Target, a DUF2513 domain-containing protein from Photorhabdus: MSTTNIEKFNEIVGIIFGKLYESFPLKIDLLSIEIIGEPLQYSDGTYSDELCTTVEDHRFFLDTVDWLMTNGYLAGTMSSAGCHRAVFIGLG

Starting design, a minibinder of 91 residues: SRRAALRALYKVLIIMRQGGKDESQISGMIRSTQLYLFKNVFGLSEKQAEELVDEMMEIFDEIKDMDLSDEEKEEIAEEMADIVEEFLEQQ

This is the structural model for those sequences.
């Protein structure tokens, strides 16, 4: 295990805010599989086109988004897949 | 526009800097957000991105203890957006 929870949290926050920047002022979906998903590796070493994540990493992503919403940095609607209609809070 | 989006981002980051109590955690989030943006959205090299982030972090350090109005936060965010735009134009 080479990455601390703080490092993982910071990386996810950076991606989330970068995506909100790119879409500004439009609301977007922040889907766990799209942000933290990794290509599935077959036993022969080649990679699938499909993205996957562990239950643990998925839960960590959702907790990170929930933290941002609870602390007033972004708005949206949480689901099992991520945060829908996400947007920066306090921009007007 | 890119300028408007940068202003919005920097206003959120200023709010985050002034509202957070855990300086290490808040500083890390602000740094990571800017590094991601500069490298992955603007296409700057690691060296260029780190150089610009370091300059921007000095501004966050200068304002961390100030009692800023909403208008003042907007003005500072606009100035920070200008700095980023000027840096990008020089590259």
């Amino acid at each position: 295990m080479s990455t601390t929870n703080i490092e993982k949290f910071n990386e996810i926050v950076g991606i989330i805010f970068g995506k909100l920047y790119e879409s500004f002022p439009l609301k977007i979906d922040l889907l766990s599989i799209e942000i933290i998903g990794e290509p599935l590796q077959y036993s022969d070493g080649t990679y699938s086109d499909e993205l996957c994540t562990t239950v643990e990493d998925h839960r960590f992503f959702l907790d990170t988004v929930d933290w941002l919403m609870t602390n007033g940095y972004l708005a949206g609607t949480m689901s099992s897949a991520g945060c829908h209609r996400a947007v920066f809070i306090g921009l007007g | 526009s890119r300028r408007a989006a940068l202003r919005a981002l920097y206003k959120v980051l200023i709010i985050m800097r002034q509202g957070g109590k855990d300086e290490s955690q808040i500083s890390g989030m602000i740094r990571s957000t800017q590094l991601y943006l500069f490298k992955n959205v603007f296409g700057l090299s690691e060296k260029q991105a780190e150089e610009l982030v370091d300059e921007m972090m000095e501004i966050f350090d200068e304002i961390k203890d100030m009692d800023l109005s909403d208008e003042e936060k907007e003005e500072i965010a606009e100035e920070m957006a200008d700095i980023v735009e000027e840096f990008l134009e020089q590259q």

All structures and outcomes here are computed by a structural model and have not been verified by experiment.

## Variant 1: K11I/L37F

Does K11I/L37F make the binder stick better to the target?

Prediction: No, it makes binding worse. In the starting design, binder K11 on helix 1 grazes target G90 and L91, while L37 on helix 2 rests against target Y21. The variant yields no reliable bound structure. Phenylalanine may crowd Y21, but the two swaps cannot be judged separately.

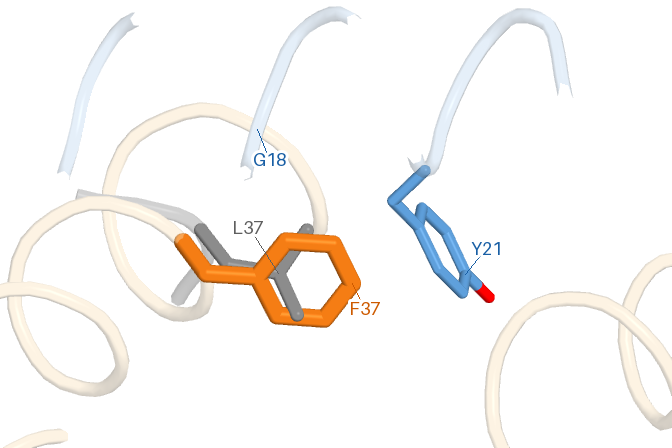
L37F beside target G18 and Y21, with the old side chain in gray, the new one in orange and target residues in blue. Dashes in these pictures mark polar contacts in a single prediction; only those that persist from model to model count as bonds in the text.

## Variant 2: K11Y

Judge the K11Y variant: does binding drop?

Prediction: No, it climbs. The tyrosine only brushes target I89, much as the lysine brushed G90 and L91. The gains come nearby: binder L9 now meets target F17, and binder V12 and I15 meet target Y73. This suggests that helix 1 settles more snugly against those aromatic rings. K11Y is carried forward as the running best.

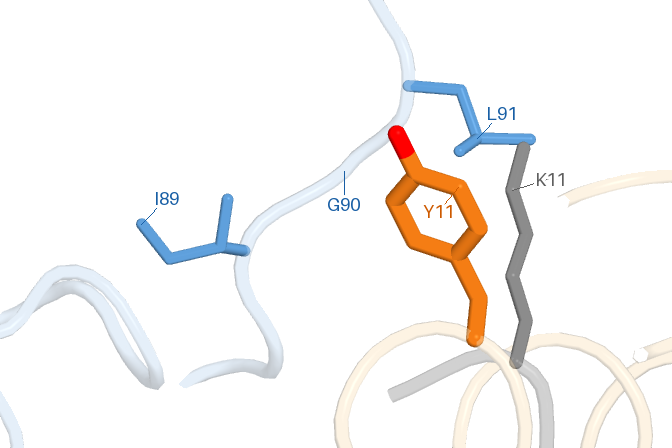
K11Y near target I89, G90 and L91.

## Variant 3: M16I

Is M16I worth synthesizing if the goal is tighter binding?

Prediction: No, it probably binds worse. Binder M16 on helix 1 lies against target F17 and Y73, and with isoleucine the model cannot place the binder with confidence. Isoleucine is just as hydrophobic, though shorter and stiffer, and may fit less easily in this version of the binder. The running best keeps M16.

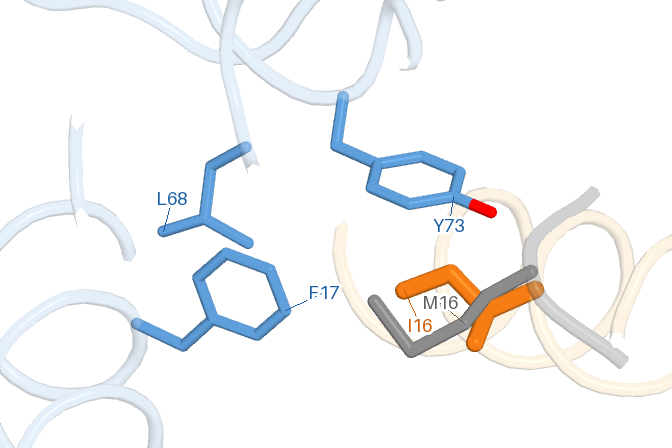
M16I with target F17, L68 and Y73.

## Variant 4: L6W/M16T

Does L6W/M16T sacrifice binding strength?

Prediction: Yes, strength is sacrificed. Binder L6 leans on target Y21, whereas W6 hardly reaches it, and the small, polar T16 gives up methionine's hold on target F17 and Y73. Binder M29 picks up those rings and L37 meets target G18, but binder V41 loses Y21. Either swap could be responsible, and neither is kept.

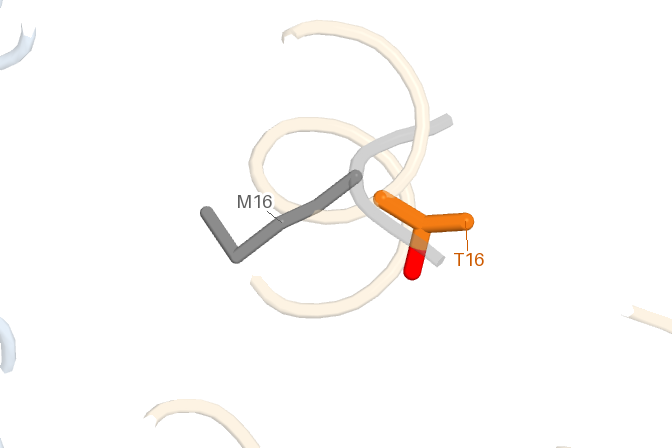
M16T, with the old binder laid onto the new pose and no target residue close enough to be drawn.

## Variant 5: L9I

With L9I, is binding tightened or loosened?

Prediction: Loosened, by the look of it. Binder L9 sits against target F17 and F88, and I9 keeps both while adding Y21, so the contacts do not explain the loss. One possibility is that isoleucine, branched next to the backbone, suits helix 1 less well. Leucine stays.

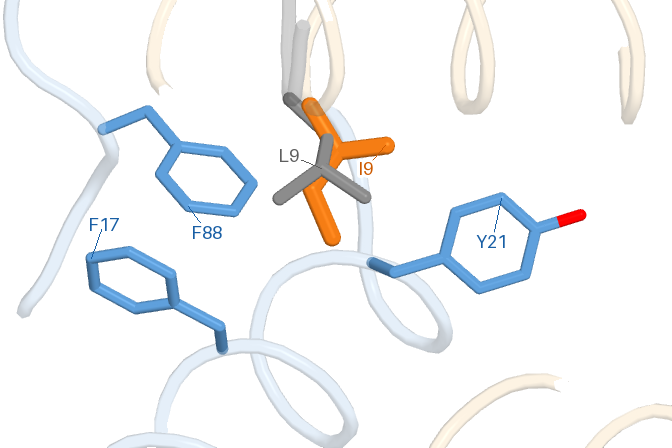
L9I among target F17, Y21 and F88.

## Variant 6: R2W/A5M

What is R2W/A5M likely to do to binding?

Prediction: Likely diminish it. Binder R2 only skims target Y21, whereas W2 and its neighbor L6 hydrogen-bond to it through their backbones. M5 touches target Y21 and F24, as alanine does. Further along, binder A8 loses F24, V12 loses target F17, and L9 trades F17 for Y21. The bulkier pair may lever helix 1 out of position, and is set aside.

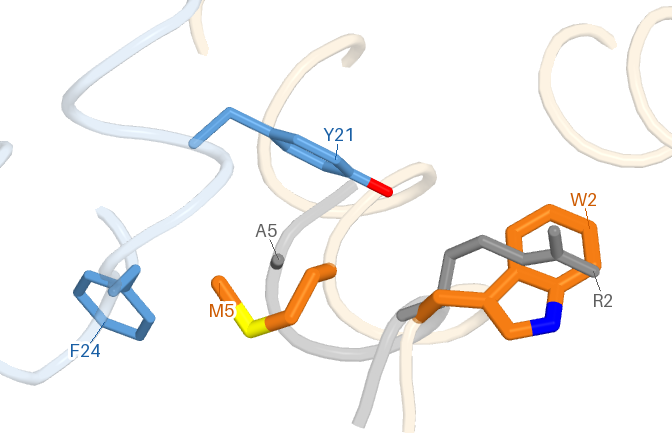
R2W and A5M beside target Y21 and F24.

## Variant 7: I15R

Would I15R help the binder stick to the target?

Prediction: Yes, it improves binding. Binder I15 lies against target Y73, while the longer arginine hydrogen-bonds to the backbone of target G72 and I89. Both residues are in loops, where carbonyl oxygens are often free to accept such bonds, which plausibly explains the gain. I15R joins K11Y in the running best.

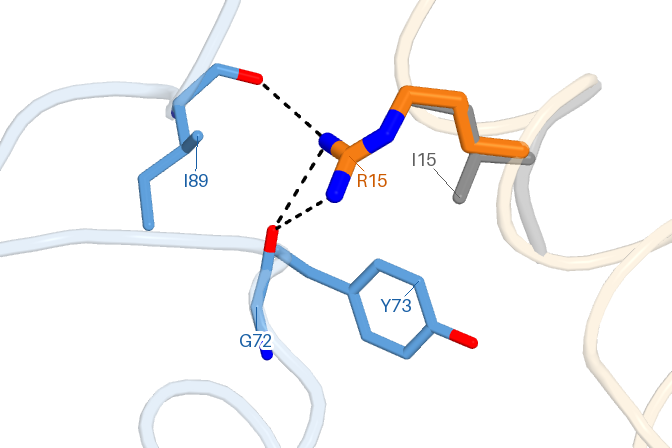
I15R with target G72, Y73 and I89.

## Variant 8: R2F

Consider R2F: does binding to the target drop?

Prediction: Yes, it drops. At the start of the binder's helix 1, arginine and phenylalanine alike make only glancing contact with target Y21. The contacts offer no clear cause, though the swap gives up a charged, water-friendly side chain without finding the ring a snug home. R2 stays.

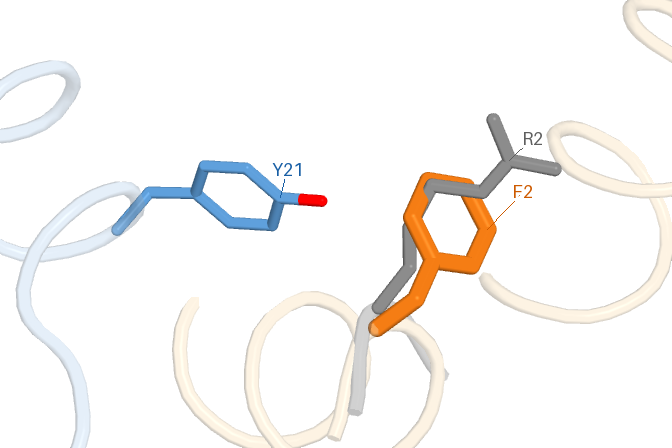
R2F near target Y21.

## Variant 9: V12A

For tighter binding, is V12A worth making?

Prediction: No, it probably binds far worse. Binder V12 nestles among target F17, Y73 and F88, whereas alanine reaches only F88. Removing valine's methyl groups likely leaves a gap in this aromatic cluster, which a new contact between binder T33 and target G14 does not offset. Valine is retained.

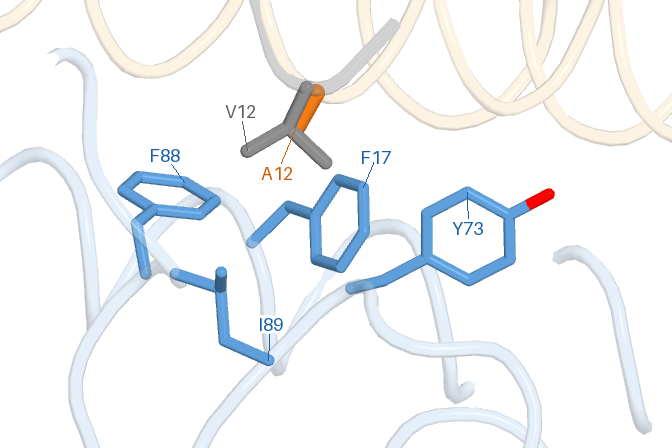
V12A with target F17, Y73, F88 and I89.

## Variant 10: A5M

Does A5M on its own cost binding strength?

Prediction: Yes, a great deal. Binder A5 tucks against target Y21 and F24, and with methionine no dependable complex emerges. M5 did find a place in variant 6, but that design was also predicted to bind worse. The space by these rings seems to suit a small side chain, and A5 stays.

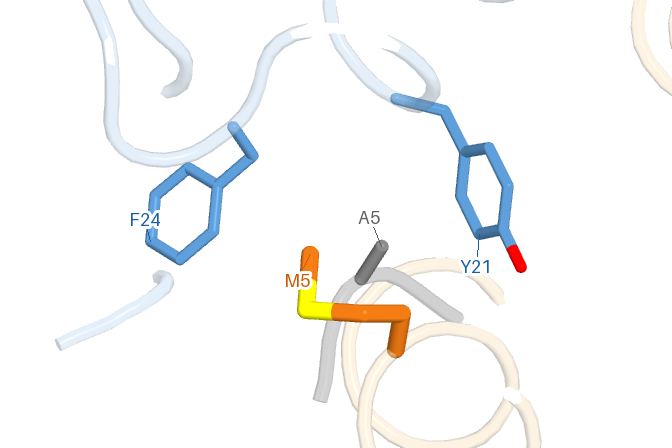
A5M beside target Y21 and F24.

## Variant 11: R2Y/M16Q

Does R2Y/M16Q tighten or loosen binding?

Prediction: It appears to loosen it greatly. The light touch of binder R2 on target Y21 and the packing of M16 against target F17 and Y73 give way to an uncertain binding mode. Glutamine's polar amide may be a poor match for those rings, although Y2 could also contribute. Neither swap is kept.

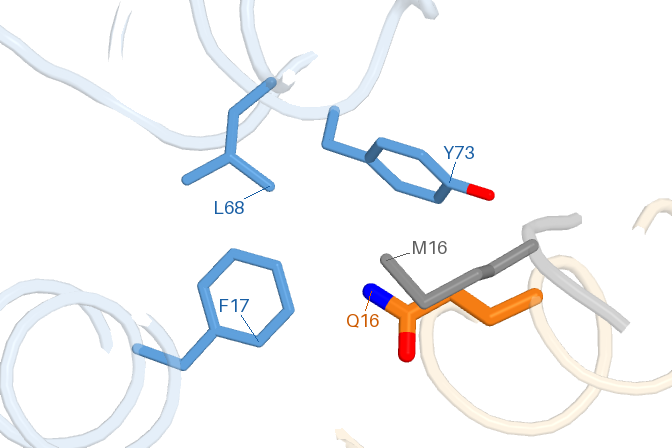
M16Q with target F17, L68 and Y73.

## Variant 12: A4V/S32T

What effect is A4V/S32T likely to have on binding?

Prediction: Likely little or none. Binder A4 scarcely reaches target F24, while valine makes proper contact. On helix 2, T32 still lies against target N10 but lacks serine's hydrogen bond to its backbone. A gain and a loss may cancel, or both may be minor. The running best is unchanged.

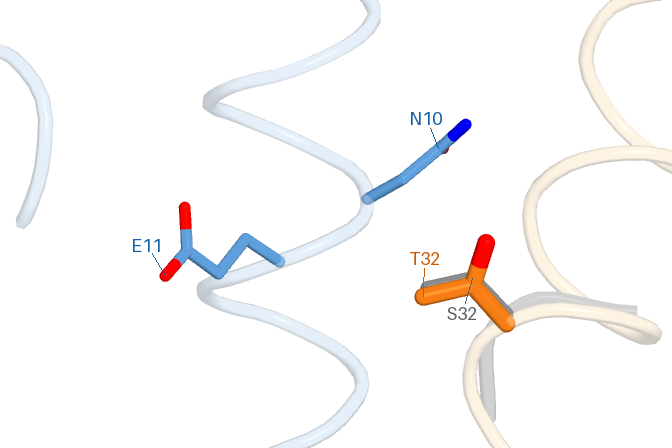
S32T near target N10 and E11.

## Variant 13: R7I/M16I

Does R7I/M16I give the binder a better hold on the target?

Prediction: Yes, it improves binding. Binder R7 has no lasting contact with the target, while I7 lightly touches target L91. I16 keeps methionine's contacts with target F17 and Y73, and binder S32 stops packing against target N10. These modest changes hardly explain the gain.

M16I alone was unfavorable in variant 3, but that binder lacked both R15 and I7, so the swap's effect may depend on its surroundings. Both swaps enter the running best.

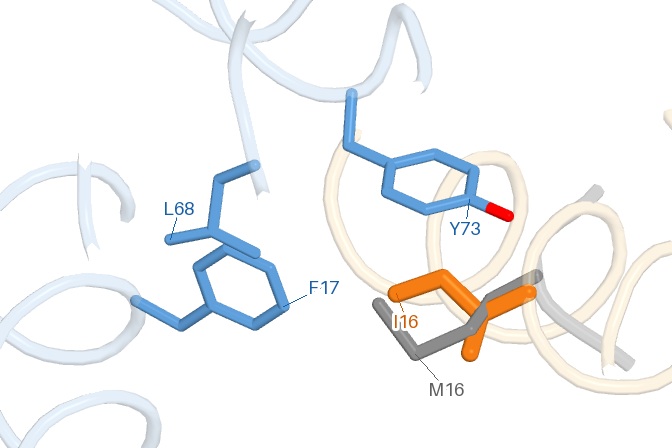
M16I alongside target F17, L68 and Y73.

## Variant 14: R15H

Assess R15H: does binding fall?

Prediction: Yes, it falls sharply. Histidine keeps the contact with target Y73 and adds L91, but loses arginine's hydrogen bonds to the backbone of target G72 and I89. Binder Y11 also loses a contact with target G90. Together with variant 7, this suggests that arginine's reach and hydrogen bonding matter more here than packing alone. R15 stays.

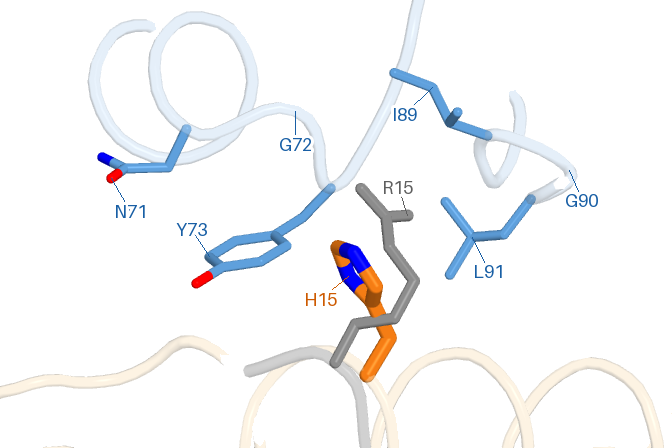
R15H with target G72, Y73, I89 and L91 among the surrounding residues.

## Variant 15: A4I/G19E

Is A4I/G19E worth synthesizing in pursuit of tighter binding?

Prediction: Yes, likely worth it. Binder I4 presses against target F24, and E19 hydrogen-bonds to target Y73, where alanine and glycine made only faint contact. Binder R2 gains a hydrogen bond to the backbone of target Y21 and S32 again packs against target N10, while R15 loses its bond to target I89. Either swap may help, and both are carried forward.

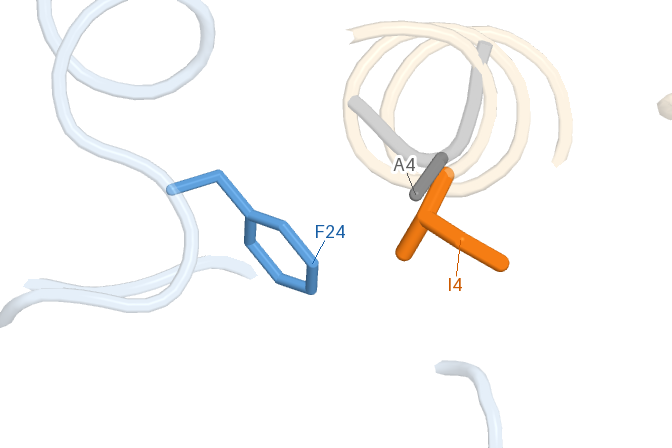
A4I beside target F24.

## Variant 16: L37V

Does L37V give up binding strength?

Prediction: Yes, it does. Binder V37 still touches target Y21, but the shorter side chain seems to let the interface shift. Binder L9 moves from target F17 to Y21, and binder R2 and S32 lose their hydrogen bonds to the backbone of target Y21 and N10, respectively. Leucine is kept.

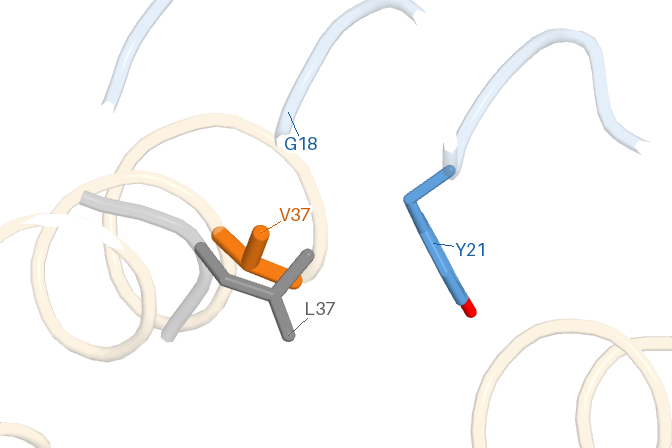
L37V near target G18 and Y21.

## What the predictions favor

The best design overall is variant 15, which carries A4I/R7I/K11Y/I15R/M16I/G19E. It has a confidently modelled interface and is predicted to bind far better than the starting design.

Final sequence: SRRIALIALYYVLIRIRQEGKDESQISGMIRSTQLYLFKNVFGLSEKQAEELVDEMMEIFDEIKDMDLSDEEKEEIAEEMADIVEEFLEQQ

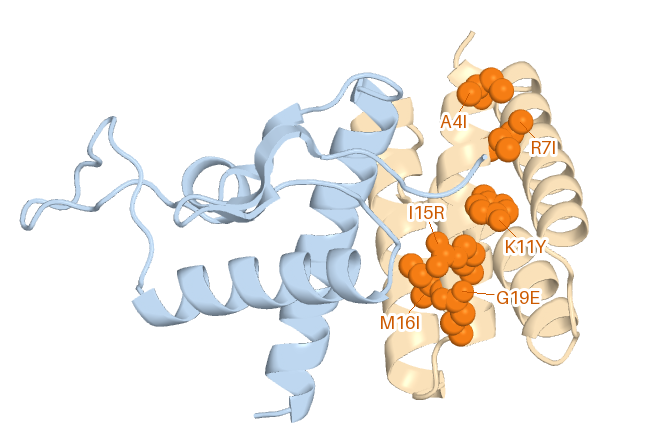
The whole final complex, with the target in pale blue, the binder in pale orange and the side chains that differ from the start as orange spheres.

The predictions favor a binder whose helix 1 fits closely against the target's aromatic residues. Binder L9, V12, L13 and I16 cover target F17, with Y73 and F88 alongside, and small A5 sits against target Y21 and F24. Around this core, binder I4 meets target F24, and I7 and Y11 meet target L91. Binder R15 hydrogen-bonds to the backbone of target G72, and E19 to target Y73. Of the retained swaps, only K11Y and I15R show a predicted benefit on their own.

On helix 2, leucine is the preferred residue tried at position 37, beside target Y21. Binder M29, T33, Y36, V41 and F42 add packing along the target's surface from F9 to E22, though they were never varied.

The predictions argue against shrinking binder V12 or L37, enlarging A5 to methionine, putting isoleucine at 9 and replacing R15 with histidine. Aromatic residues at binder position 2 and polar ones at 16 also appear only in designs predicted to bind worse, though mostly alongside another swap.